# Varying an antibody interface against a radical SAM protein

The target was a radical SAM protein, or possibly one domain of it. The site addressed by the antibody Fv was a mostly helical surface where charged side chains lay among hydrophobic ones.

Target sequence: MHPALLRQAAELSFNSGGCIKFDLKAWSEELHIALCGVSNKRTLENFTMLADYVKRRLTPPFLVASTLLIPGYIDKEEVSRIAAFISSLSPDIPYALLAFHPRFIMNDLPPTSKRHAQECLAEAKAQGLTNVRLGNINLLGDYY

Starting antibody: VH: QVQLQESGPGLVKPSETLSLTCTVSGFSHPIFLNHWVRQAPGKGLEWLGVIMGSGETAYNTPFTSRLTISVDTSKNQFSLKLSSVTAADTAVYYCARSPSSAIDHWGQGTLVTVSS VL: EIVLTQSPDFQSVTPKEKVTITCRASQSVSFNLHWYQQKPDQSPKLLIKHINELQSGIPSRFSGSGSGTDFTLTINSLEAEDAATYYCQQDYHLPVTFGQGTKLEIK

Predicted structure:
Amino acid sequence: MHPALLRQAAELSFNSGGCIKFDLKAWSEELHIALCGVSNKRTLENFTMLADYVKRRLTPPFLVASTLLIPGYIDKEEVSRIAAFISSLSPDIPYALLAFHPRFIMNDLPPTSKRHAQECLAEAKAQGLTNVRLGNINLLGDYY
Amino acid sequence: QVQLQESGPGLVKPSETLSLTCTVSGFSHPIFLNHWVRQAPGKGLEWLGVIMGSGETAYNTPFTSRLTISVDTSKNQFSLKLSSVTAADTAVYYCARSPSSAIDHWGQGTLVTVSS
Amino acid sequence: EIVLTQSPDFQSVTPKEKVTITCRASQSVSFNLHWYQQKPDQSPKLLIKHINELQSGIPSRFSGSGSGTDFTLTINSLEAEDAATYYCQQDYHLPVTFGQGTKLEIK
């Protein structure tokens, strides 16, 4: 998102009591390019700017981060680095770890396993974040 | 901790290009903005411009035609080139760093004198 | 461009007294207002970020307040080492701008 547009959206959302849900796909630049076709540098810069608003309004949360747990690509090491980055800005930023479901893109990959999700959850908490949760947990079944 | 150090010639002739490099060392947050700020002798602080990790730049209005800020991420360096200098460009030049806002790390500063 | 006007330009102050420096913005800068201290022949040092966030290692006698366009830096009990020039700075709008500075001297 272009920085000028992001600042306008941030001010509107902040003043209206809204929440910005921000997707952090990967920490490694190479991996981010492989998954998304673009560098993550602007994404991380934009997240850092939005984090300035967090202390000005703690409730309801202004900024929430999320990461999709793509098997074989986003492991506990990637989650650890993303969580450390979020925690360095504010440990109170909520972080959601989302279960992956293979539909349109990467449909040859398995869903996120419960073990994969729980390992990433533990790693994110170890980086000092106070509000980490699993999302899309209904997709974590292991009937396969 | 992160440390910033300016380097380059301390004397530049009028009409030539002032060129400085900032070398960044030590641990730093992975996302930051790199600034150049100057201070003429006995005067206040003047922001020159910024370069982001994305490569985007913004320059203070009086300098848009003469100023180039660039980054070399492989060397942990960023640089300043100010063309067509005059005596009015004599100043202490600081490289500096901020996360999203507030410049929390400053170099030691280097005096550049524009004189024949 | 946002102009930041500090008051006073210069002040000579007795140790232990309370010092107040004001910064007025030509338009709102939200909470993007910061304060720096610069001692003679030194680089600026960030004292306060985002109006009132005291930086690590800065003595608790320093505080900041204000909102929108009117901001204040307060030194509760001035010490001799506080002789310096103080700047406010905004980064809400580009270009980034500084106030003209307030020089404090100790008598």
């Amino acid at each position: 998102m272009h920085p000028a547009l992001l600042r306008q959206a941030a001010e509107l959302s902040f003043n209206s009591g809204g929440c910005i849900k921000f997707d952090l796909k990967a920490w490694s630049e190479e991996l981010h390019i492989a998954l998304c076709g673009v560098s993550n540098k602007r994404t991380l810069e934009n997240f850092t700017m939005l984090a300035d608003y967090v202390k000005r309004r703690l409730t309801p949360p202004f900024l929430v981060a999320s990461t999709l747990l793509i098997p074989g690509y986003i492991d506990k090491e990637e989650v650890s680095r993303i969580a450390a980055f979020i925690s360095s800005l504010s440990p109170d930023i909520p972080y959601a770890l989302l279960a992956f479901h293979p539909r349109f893109i990467m449909n040859d990959l398995p869903p996120t396993s419960k073990r994969h999700a729980q390992e990433c959850l533990a790693e994110a908490k170890a980086q000092g974040l106070t509000n980490v949760r699993l999302g899309n947990i209904n997709l974590l079944g292991d009937y396969y | 901790q992160v440390q910033l150090q300016e380097s380059g010639p301390g004397l530049v002739k009028p009409s030539e290009t002032l060129s400085l490099t900032c070398t960044v060392s030590g641990f730093s947050h992975p996302i930051f903005l790199n600034h150049w700020v100057r201070q003429a002798p006995g005067k206040g602080l003047e922001w020159l411009g910024v370069i982001m990790g994305s490569g985007e730049t913004a320059y203070n209005t009086p300098f848009t035609s003469r100023l180039t800020i660039s980054v070399d991420t492989s060397k942990n360096q960023f640089s300043l080139k100010l063309s067509s200098v005059t005596a009015a460009d004599t100043a202490v030049y600081y490289c500096a760093r901020s996360p999203s806002s507030a410049i929390d790390h400053w170099g030691q500063g280097t005096l550049v004198t524009v004189s024949s | 461009e946002i102009v930041l006007t500090q008051s006073p330009d210069f002040q000579s102050v007795t140790p232990k007294e309370k010092v107040t420096i004001t910064c007025r913005a030509s338009q709102s800068v939200s909470f993007n207002l910061h304060w720096y201290q610069q001692k003679p022949d030194q680089s600026p040092k960030l004292l306060i970020k985002h109006i009132n966030e005291l930086q690590s290692g800065i003595p608790s006698r320093f505080s900041g307040s204000g909102s929108g366009t009117d901001f204040t830096l307060t030194i509760n009990s001035l010490e001799a080492e506080d002789a310096a020039t103080y700047y406010c700075q905004q980064d809400y709008h580009l270009p980034v701008t500084f106030g003209q500075g307030t020089k404090l001297e100790i008598k």

All structures here were computed, and every binding outcome is a prediction drawn from a modeled interface, not a measurement. Antibody residues carry the prefix H: (heavy chain) or L: (light chain) and are numbered sequentially along each chain, while target residues have no prefix.

In the starting model, H:I31 rested against L44, E45, T48 and F85, and H:P30 against W27. H:G53 and H:S54 hydrogen-bonded to E45, and H:S100 to D52. L:F31 lay across D52, Y53 and R56, with L:H50 against D52 and L:Y92 against E11. Salt bridges joined H:E56 to R42 and L:E53 to K55. Each mutant was built on and compared with the reference, meaning the best design up to that point.

## 1. I to L at position H:31

This CDR-H1 mutation was predicted to impair binding. The isoleucine had fitted against L44, E45, T48 and F85, whereas the leucine mutant could not be placed reliably on the target. The two side chains have the same size but branch at different carbons, so this patch may select for shape as well as hydrophobicity.

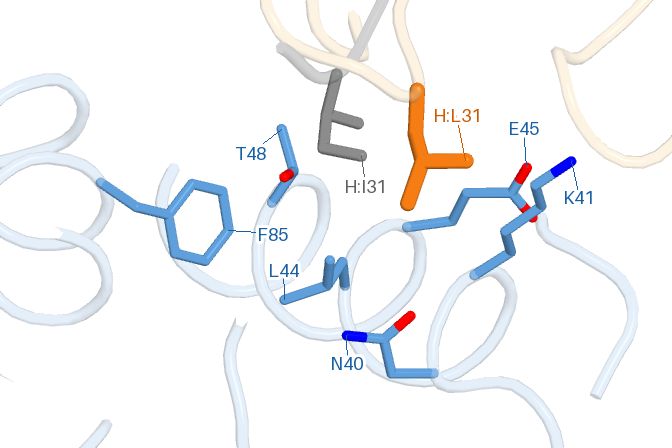
I to L at position H:31, with the old side chain in gray, the new one in orange, and target residues including L44, E45, T48 and F85 in blue. Only one of the repeated predictions is pictured each time, with dashes for its possible hydrogen bonds; the discussion ignores those that don't recur across predictions.

## 2. I to L at position H:31 and F to M at position L:31

The double mutant came out behind in the prediction. It altered both the heavy-chain contact around L44 and F85 and the CDR-L1 ring covering D52, Y53 and R56, and it gave no dependable model of the complex. Flexible methionine may be a poor substitute for a flat ring, but the leucine had been unfavorable alone, so methionine's own effect remained unknown.

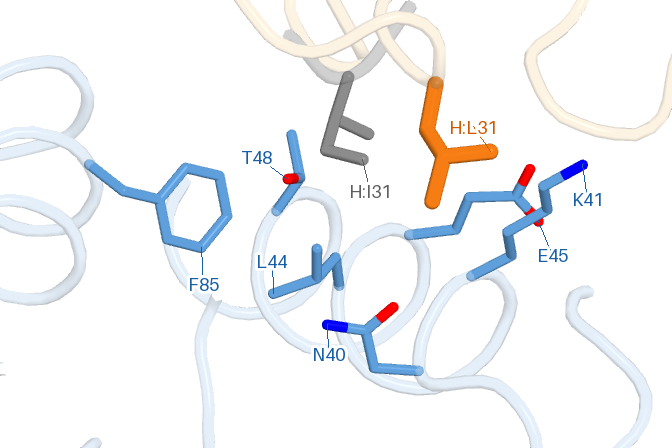
I to L at position H:31, shown with target L44, E45, T48 and F85.

## 3. F to E at position L:31

Predicted affinity was lower with glutamate here. Phenylalanine had offered a broad, uncharged face to D52, Y53 and R56, and without it the antibody's placement became uncertain. Although glutamate could in principle pair with R56, losing the ring and bringing a negative charge near D52 probably cost more.

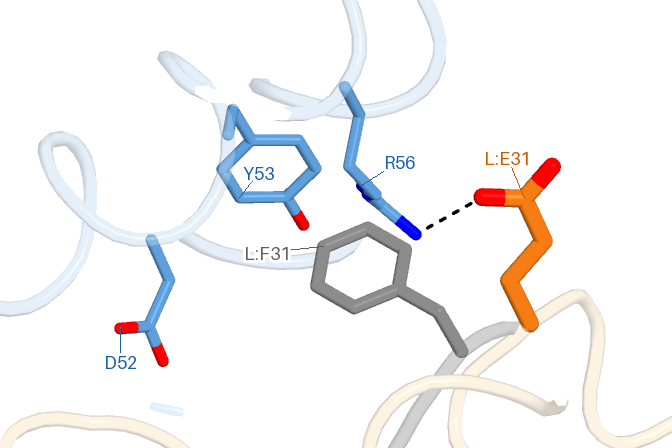
F to E at position L:31, beside target D52, Y53 and R56.

## 4. S to K at position H:101

Lysine at this CDR-H3 position was predicted to be deleterious. The serine had only grazed D52, and the mutant yielded no trustworthy arrangement from which to read new contacts. A positive charge near an aspartate can look attractive, but R7 was also nearby, and a long side chain may have been crowded or repelled there.

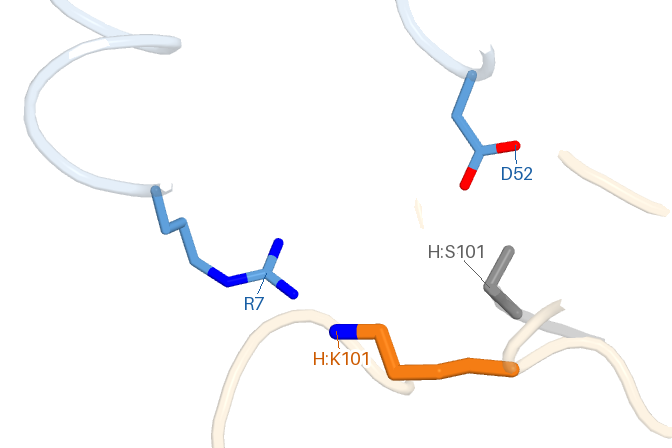
S to K at position H:101, overlaid on the reference pose near target R7 and D52.

## 5. P to F at position H:30 and S to W at position H:54

Together, these mutations were predicted to diminish binding. The CDR-H1 proline had leaned on W27, and the CDR-H2 serine had hydrogen-bonded to E45 through both backbone and side chain. The mutant's binding geometry was unresolved. Removing proline can loosen a loop, and tryptophan cannot reproduce a small hydroxyl's bond, so either change could have been responsible.

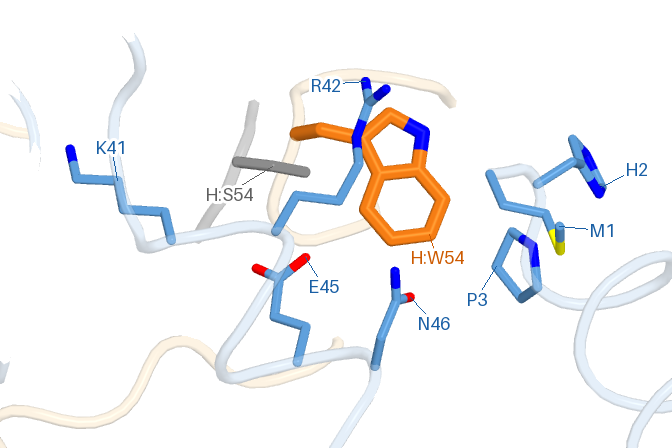
S to W at position H:54, with target residues including P3, K41, R42 and E45.

## 6. M to Y at position H:52 and F to E at position L:31

This pair fell behind the reference in the prediction. The CDR-H2 methionine had made only marginal contact with E45, while L:F31 had covered D52, Y53 and R56. Neither replacement could be located with confidence. Since the glutamate had been unfavorable by itself, the result said little about the tyrosine.

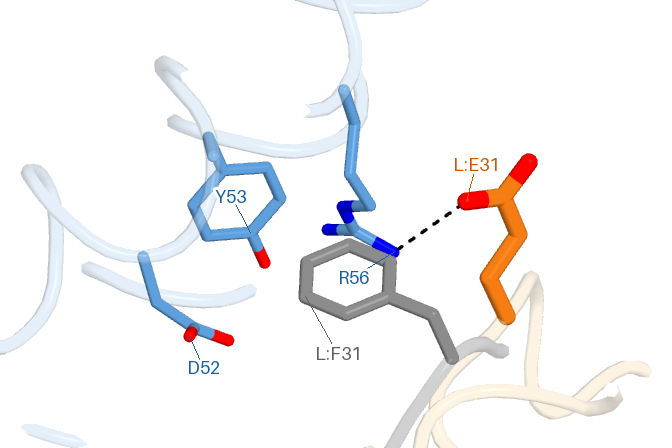
F to E at position L:31, drawn with target D52, Y53 and R56.

## 7. H to S at position L:50

Serine in this part of CDR-L2 lowered predicted affinity. The histidine ring had sat against D52, and the mutant did not settle into a convincing complex. Serine is also polar but much shorter, which suggests that the position needed enough reach to meet the helix.

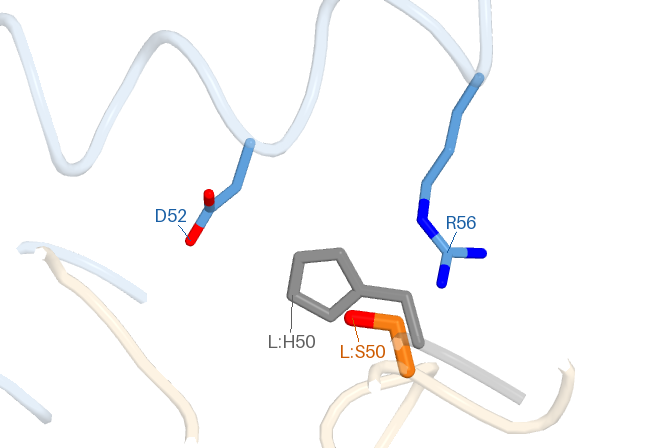
H to S at position L:50, near target D52 and R56.

## 8. F to W at position L:31 and H to R at position L:50

The two mutations were predicted to impair binding, and the starting design remained the reference. Both original rings had touched D52, with the phenylalanine extending to Y53 and R56. The new contacts were too uncertain to interpret. Two larger side chains may have overfilled this area, or the arginine may have been repelled by R56.

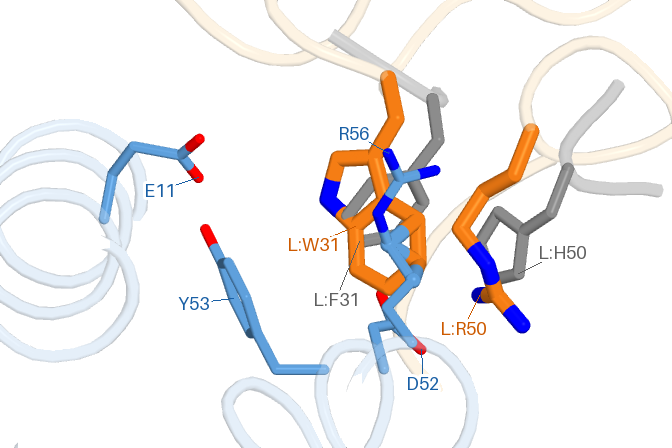
F to W at position L:31 and H to R at position L:50, with target E11, D52, Y53 and R56.

## 9. N to F at position L:32

This CDR-L1 mutation was predicted to boost binding greatly, and the mutant became the reference. Asparagine had made no lasting contact with the target, whereas phenylalanine reached R7, D52 and Y53. A nonpolar side chain can lie against a tyrosine ring and the hydrocarbon stem of an arginine. The gain plausibly came from filling unused space without giving up an existing contact.

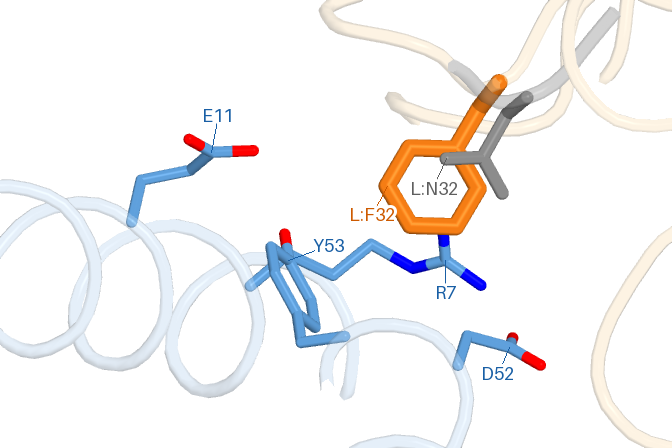
N to F at position L:32, among target R7, E11, D52 and Y53.

## 10. G to E at position H:53 and S to T at position H:101

Predicted affinity was lower for this combination. In CDR-H2, the glycine's backbone hydrogen bond to E45 gave way to glancing contacts between glutamate and K41 and E45. The threonine brushed D52, as serine had, and also R7. Elsewhere, H:E56 gained a hydrogen bond to the backbone of target H2. Losing the bond to E45 while placing an acid beside it seemed the likelier cost, although the mutations were not tested separately.

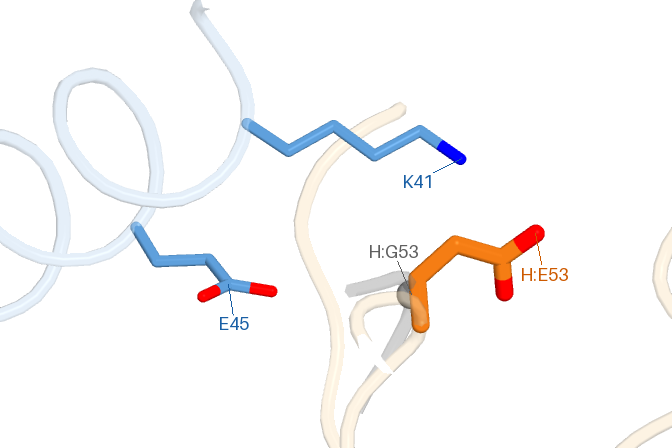
G to E at position H:53, next to target K41 and E45.

## 11. A to Y at position H:58

The tyrosine mutant came out ahead in the prediction and was carried forward with L:F32. Alanine at this CDR-H2 position had not engaged the target consistently. Tyrosine lay against target H2 and P3, and L:L94 also came into contact with P3. Aromatic rings pack well on proline and histidine, so the benefit probably came from extending the interface over the start of the target chain.

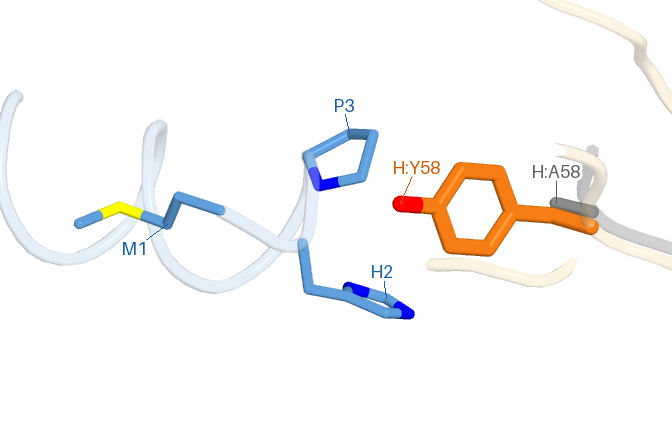
A to Y at position H:58, with target M1, H2 and P3.

## 12. M to Y at position H:52 and H to D at position L:93

This pair was predicted to improve binding, and both mutations entered the reference. By this stage the methionine was in contact with P3 and E45, and tyrosine kept the same partners. In CDR-L3, a faint histidine contact with Q8 became a faint aspartate contact with A4. Meanwhile, R7 lost its backbone hydrogen bonds with H:S100 and L:D91, along with its salt bridge to L:D91.

These contacts did not explain the gain. Tyrosine may have fitted more snugly, but neither mutation was tried alone, so the credit belonged to the pair.

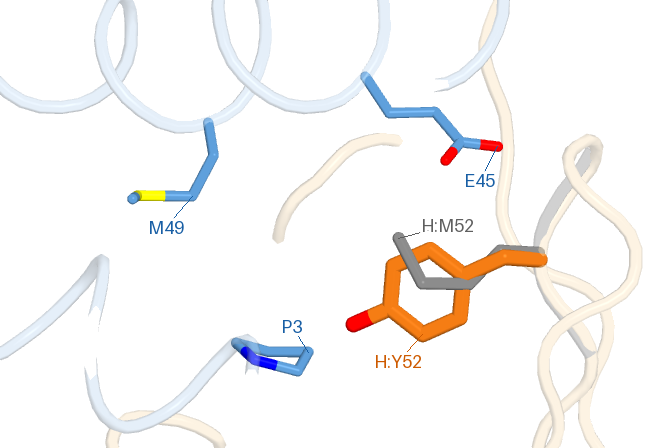
M to Y at position H:52, beside target P3, E45 and M49.

## 13. L to F at position L:94

This CDR-L3 mutation was predicted to be neutral, so leucine stayed. Both side chains rested on P3, and the ring found no additional partner. Leucine apparently already supplied the hydrophobic surface that this contact could use.

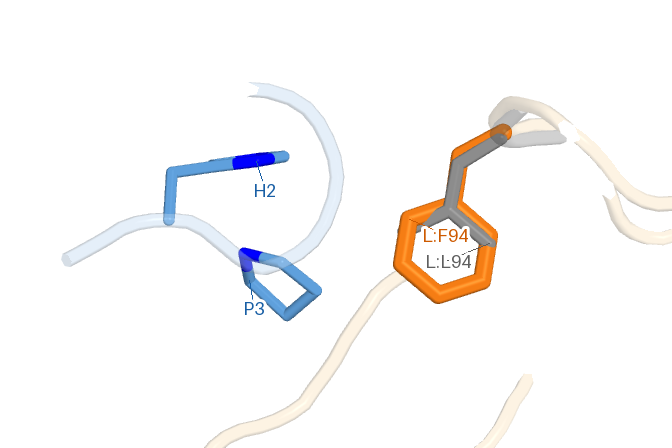
L to F at position L:94, near target H2 and P3.

## 14. F to I at position L:32 and D to N at position L:91

Predicted affinity was about the same, and neither mutation was kept. Isoleucine retained the contact with R7 but gave up those that phenylalanine had made with D52 and Y53. In CDR-L3, asparagine formed a backbone hydrogen bond to R7, which the aspartate had only skimmed. That bond may have offset the lost packing, or covering R7 may have been the main contribution of position L:32.

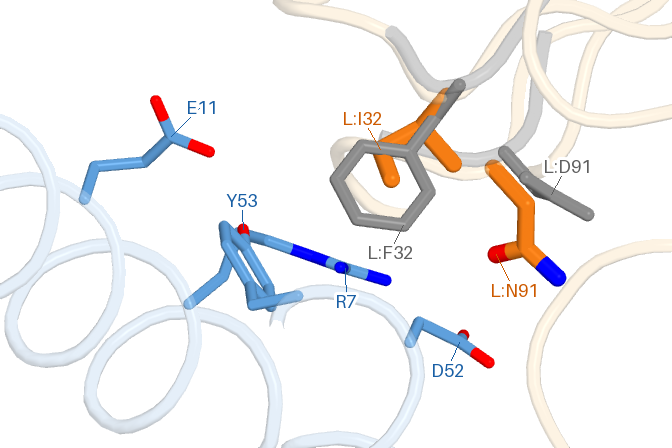
F to I at position L:32 and D to N at position L:91, with target R7, E11, D52 and Y53.

## 15. E to D at position H:56

Shortening this CDR-H2 side chain left predicted binding essentially unchanged, and the reference kept glutamate. Both acids formed a salt bridge with R42. Arginine is long and flexible, which probably let it meet a carboxylate at either distance.

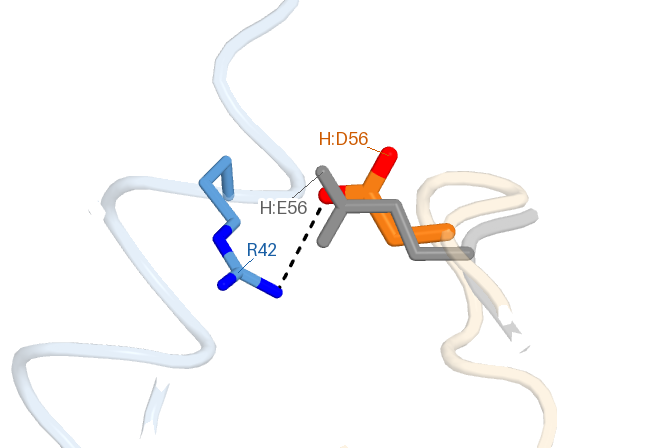
E to D at position H:56, shown with target R42.

## 16. S to E at position H:101 and F to I at position L:32

The combination was predicted to be deleterious and was set aside. Where serine had lightly touched R7 and D52, glutamate formed a salt bridge with R7 but also pressed its negative charge against D52. Isoleucine again kept only R7 among phenylalanine's partners. H:S100 lost its contact with M49, while H:S54 gained one with R42 and L:D91 gained a backbone hydrogen bond to R7.

Repulsion from D52 may have outweighed the salt bridge. However, isoleucine had a different companion in mutant 14, so its share of the loss could not be established.

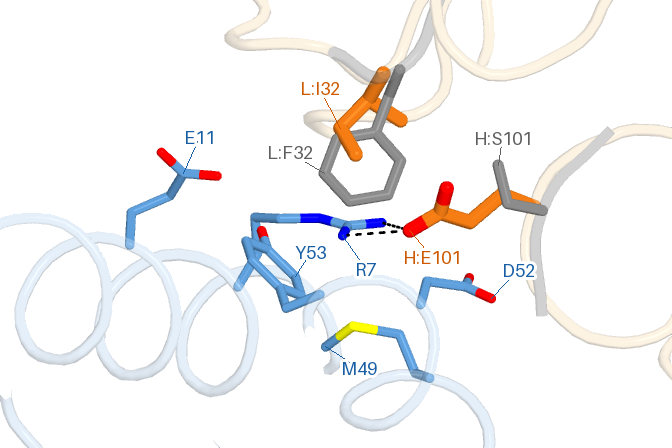
F to I at position L:32 and S to E at position H:101, with target R7, M49, D52 and Y53.

## The resulting design

Mutant 12 was the best overall, with far higher predicted affinity than the start and a confidently modeled interface. It carried N to F at position L:32, A to Y at position H:58, M to Y at position H:52 and H to D at position L:93.

Final antibody: VH: QVQLQESGPGLVKPSETLSLTCTVSGFSHPIFLNHWVRQAPGKGLEWLGVIYGSGETYYNTPFTSRLTISVDTSKNQFSLKLSSVTAADTAVYYCARSPSSAIDHWGQGTLVTVSS VL: EIVLTQSPDFQSVTPKEKVTITCRASQSVSFFLHWYQQKPDQSPKLLIKHINELQSGIPSRFSGSGSGTDFTLTINSLEAEDAATYYCQQDYDLPVTFGQGTKLEIK

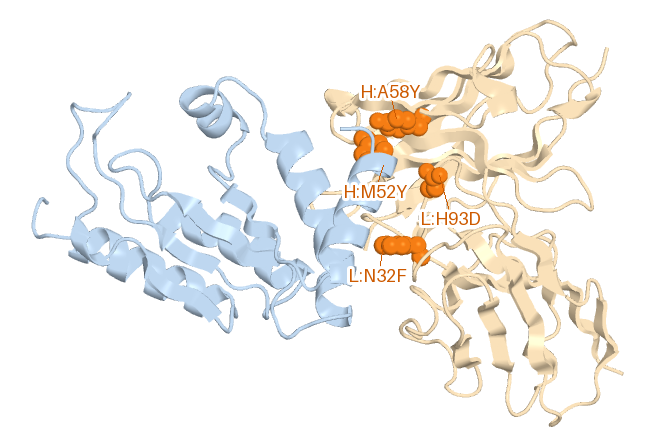
The whole final complex, with the target in pale blue, the antibody in pale orange and the side chains that differ from the start as orange spheres.

## What this target wants from a binder

The predictions favored keeping isoleucine at H:31 against the L44 and F85 patch, phenylalanine at L:31 across D52, Y53 and R56, and histidine at L:50 beside D52. Every mutant that altered one of these came out behind, even when the change was conservative.

The clearest predicted gains came from aromatic rings at previously idle positions, above all L:F32 against R7, D52 and Y53, and then H:Y58 against target H2 and P3. H:Y52 and L:D93 were favored as a pair.

The preferred models also kept small residues at H:53 and H:54 for hydrogen bonding to E45. Either acid served at H:56 opposite R42, and either leucine or phenylalanine at L:94 against P3. The bonds from H:S100 to D52 and from L:E53 to K55 were present at both start and finish, but those positions were never varied.

The predictions argued against an acid at L:31 and, less firmly, against enlarging the residues that bonded to E45. They also favored leaving serine at H:101, between R7 and D52, where a long side chain of either charge risks meeting a like-charged neighbor.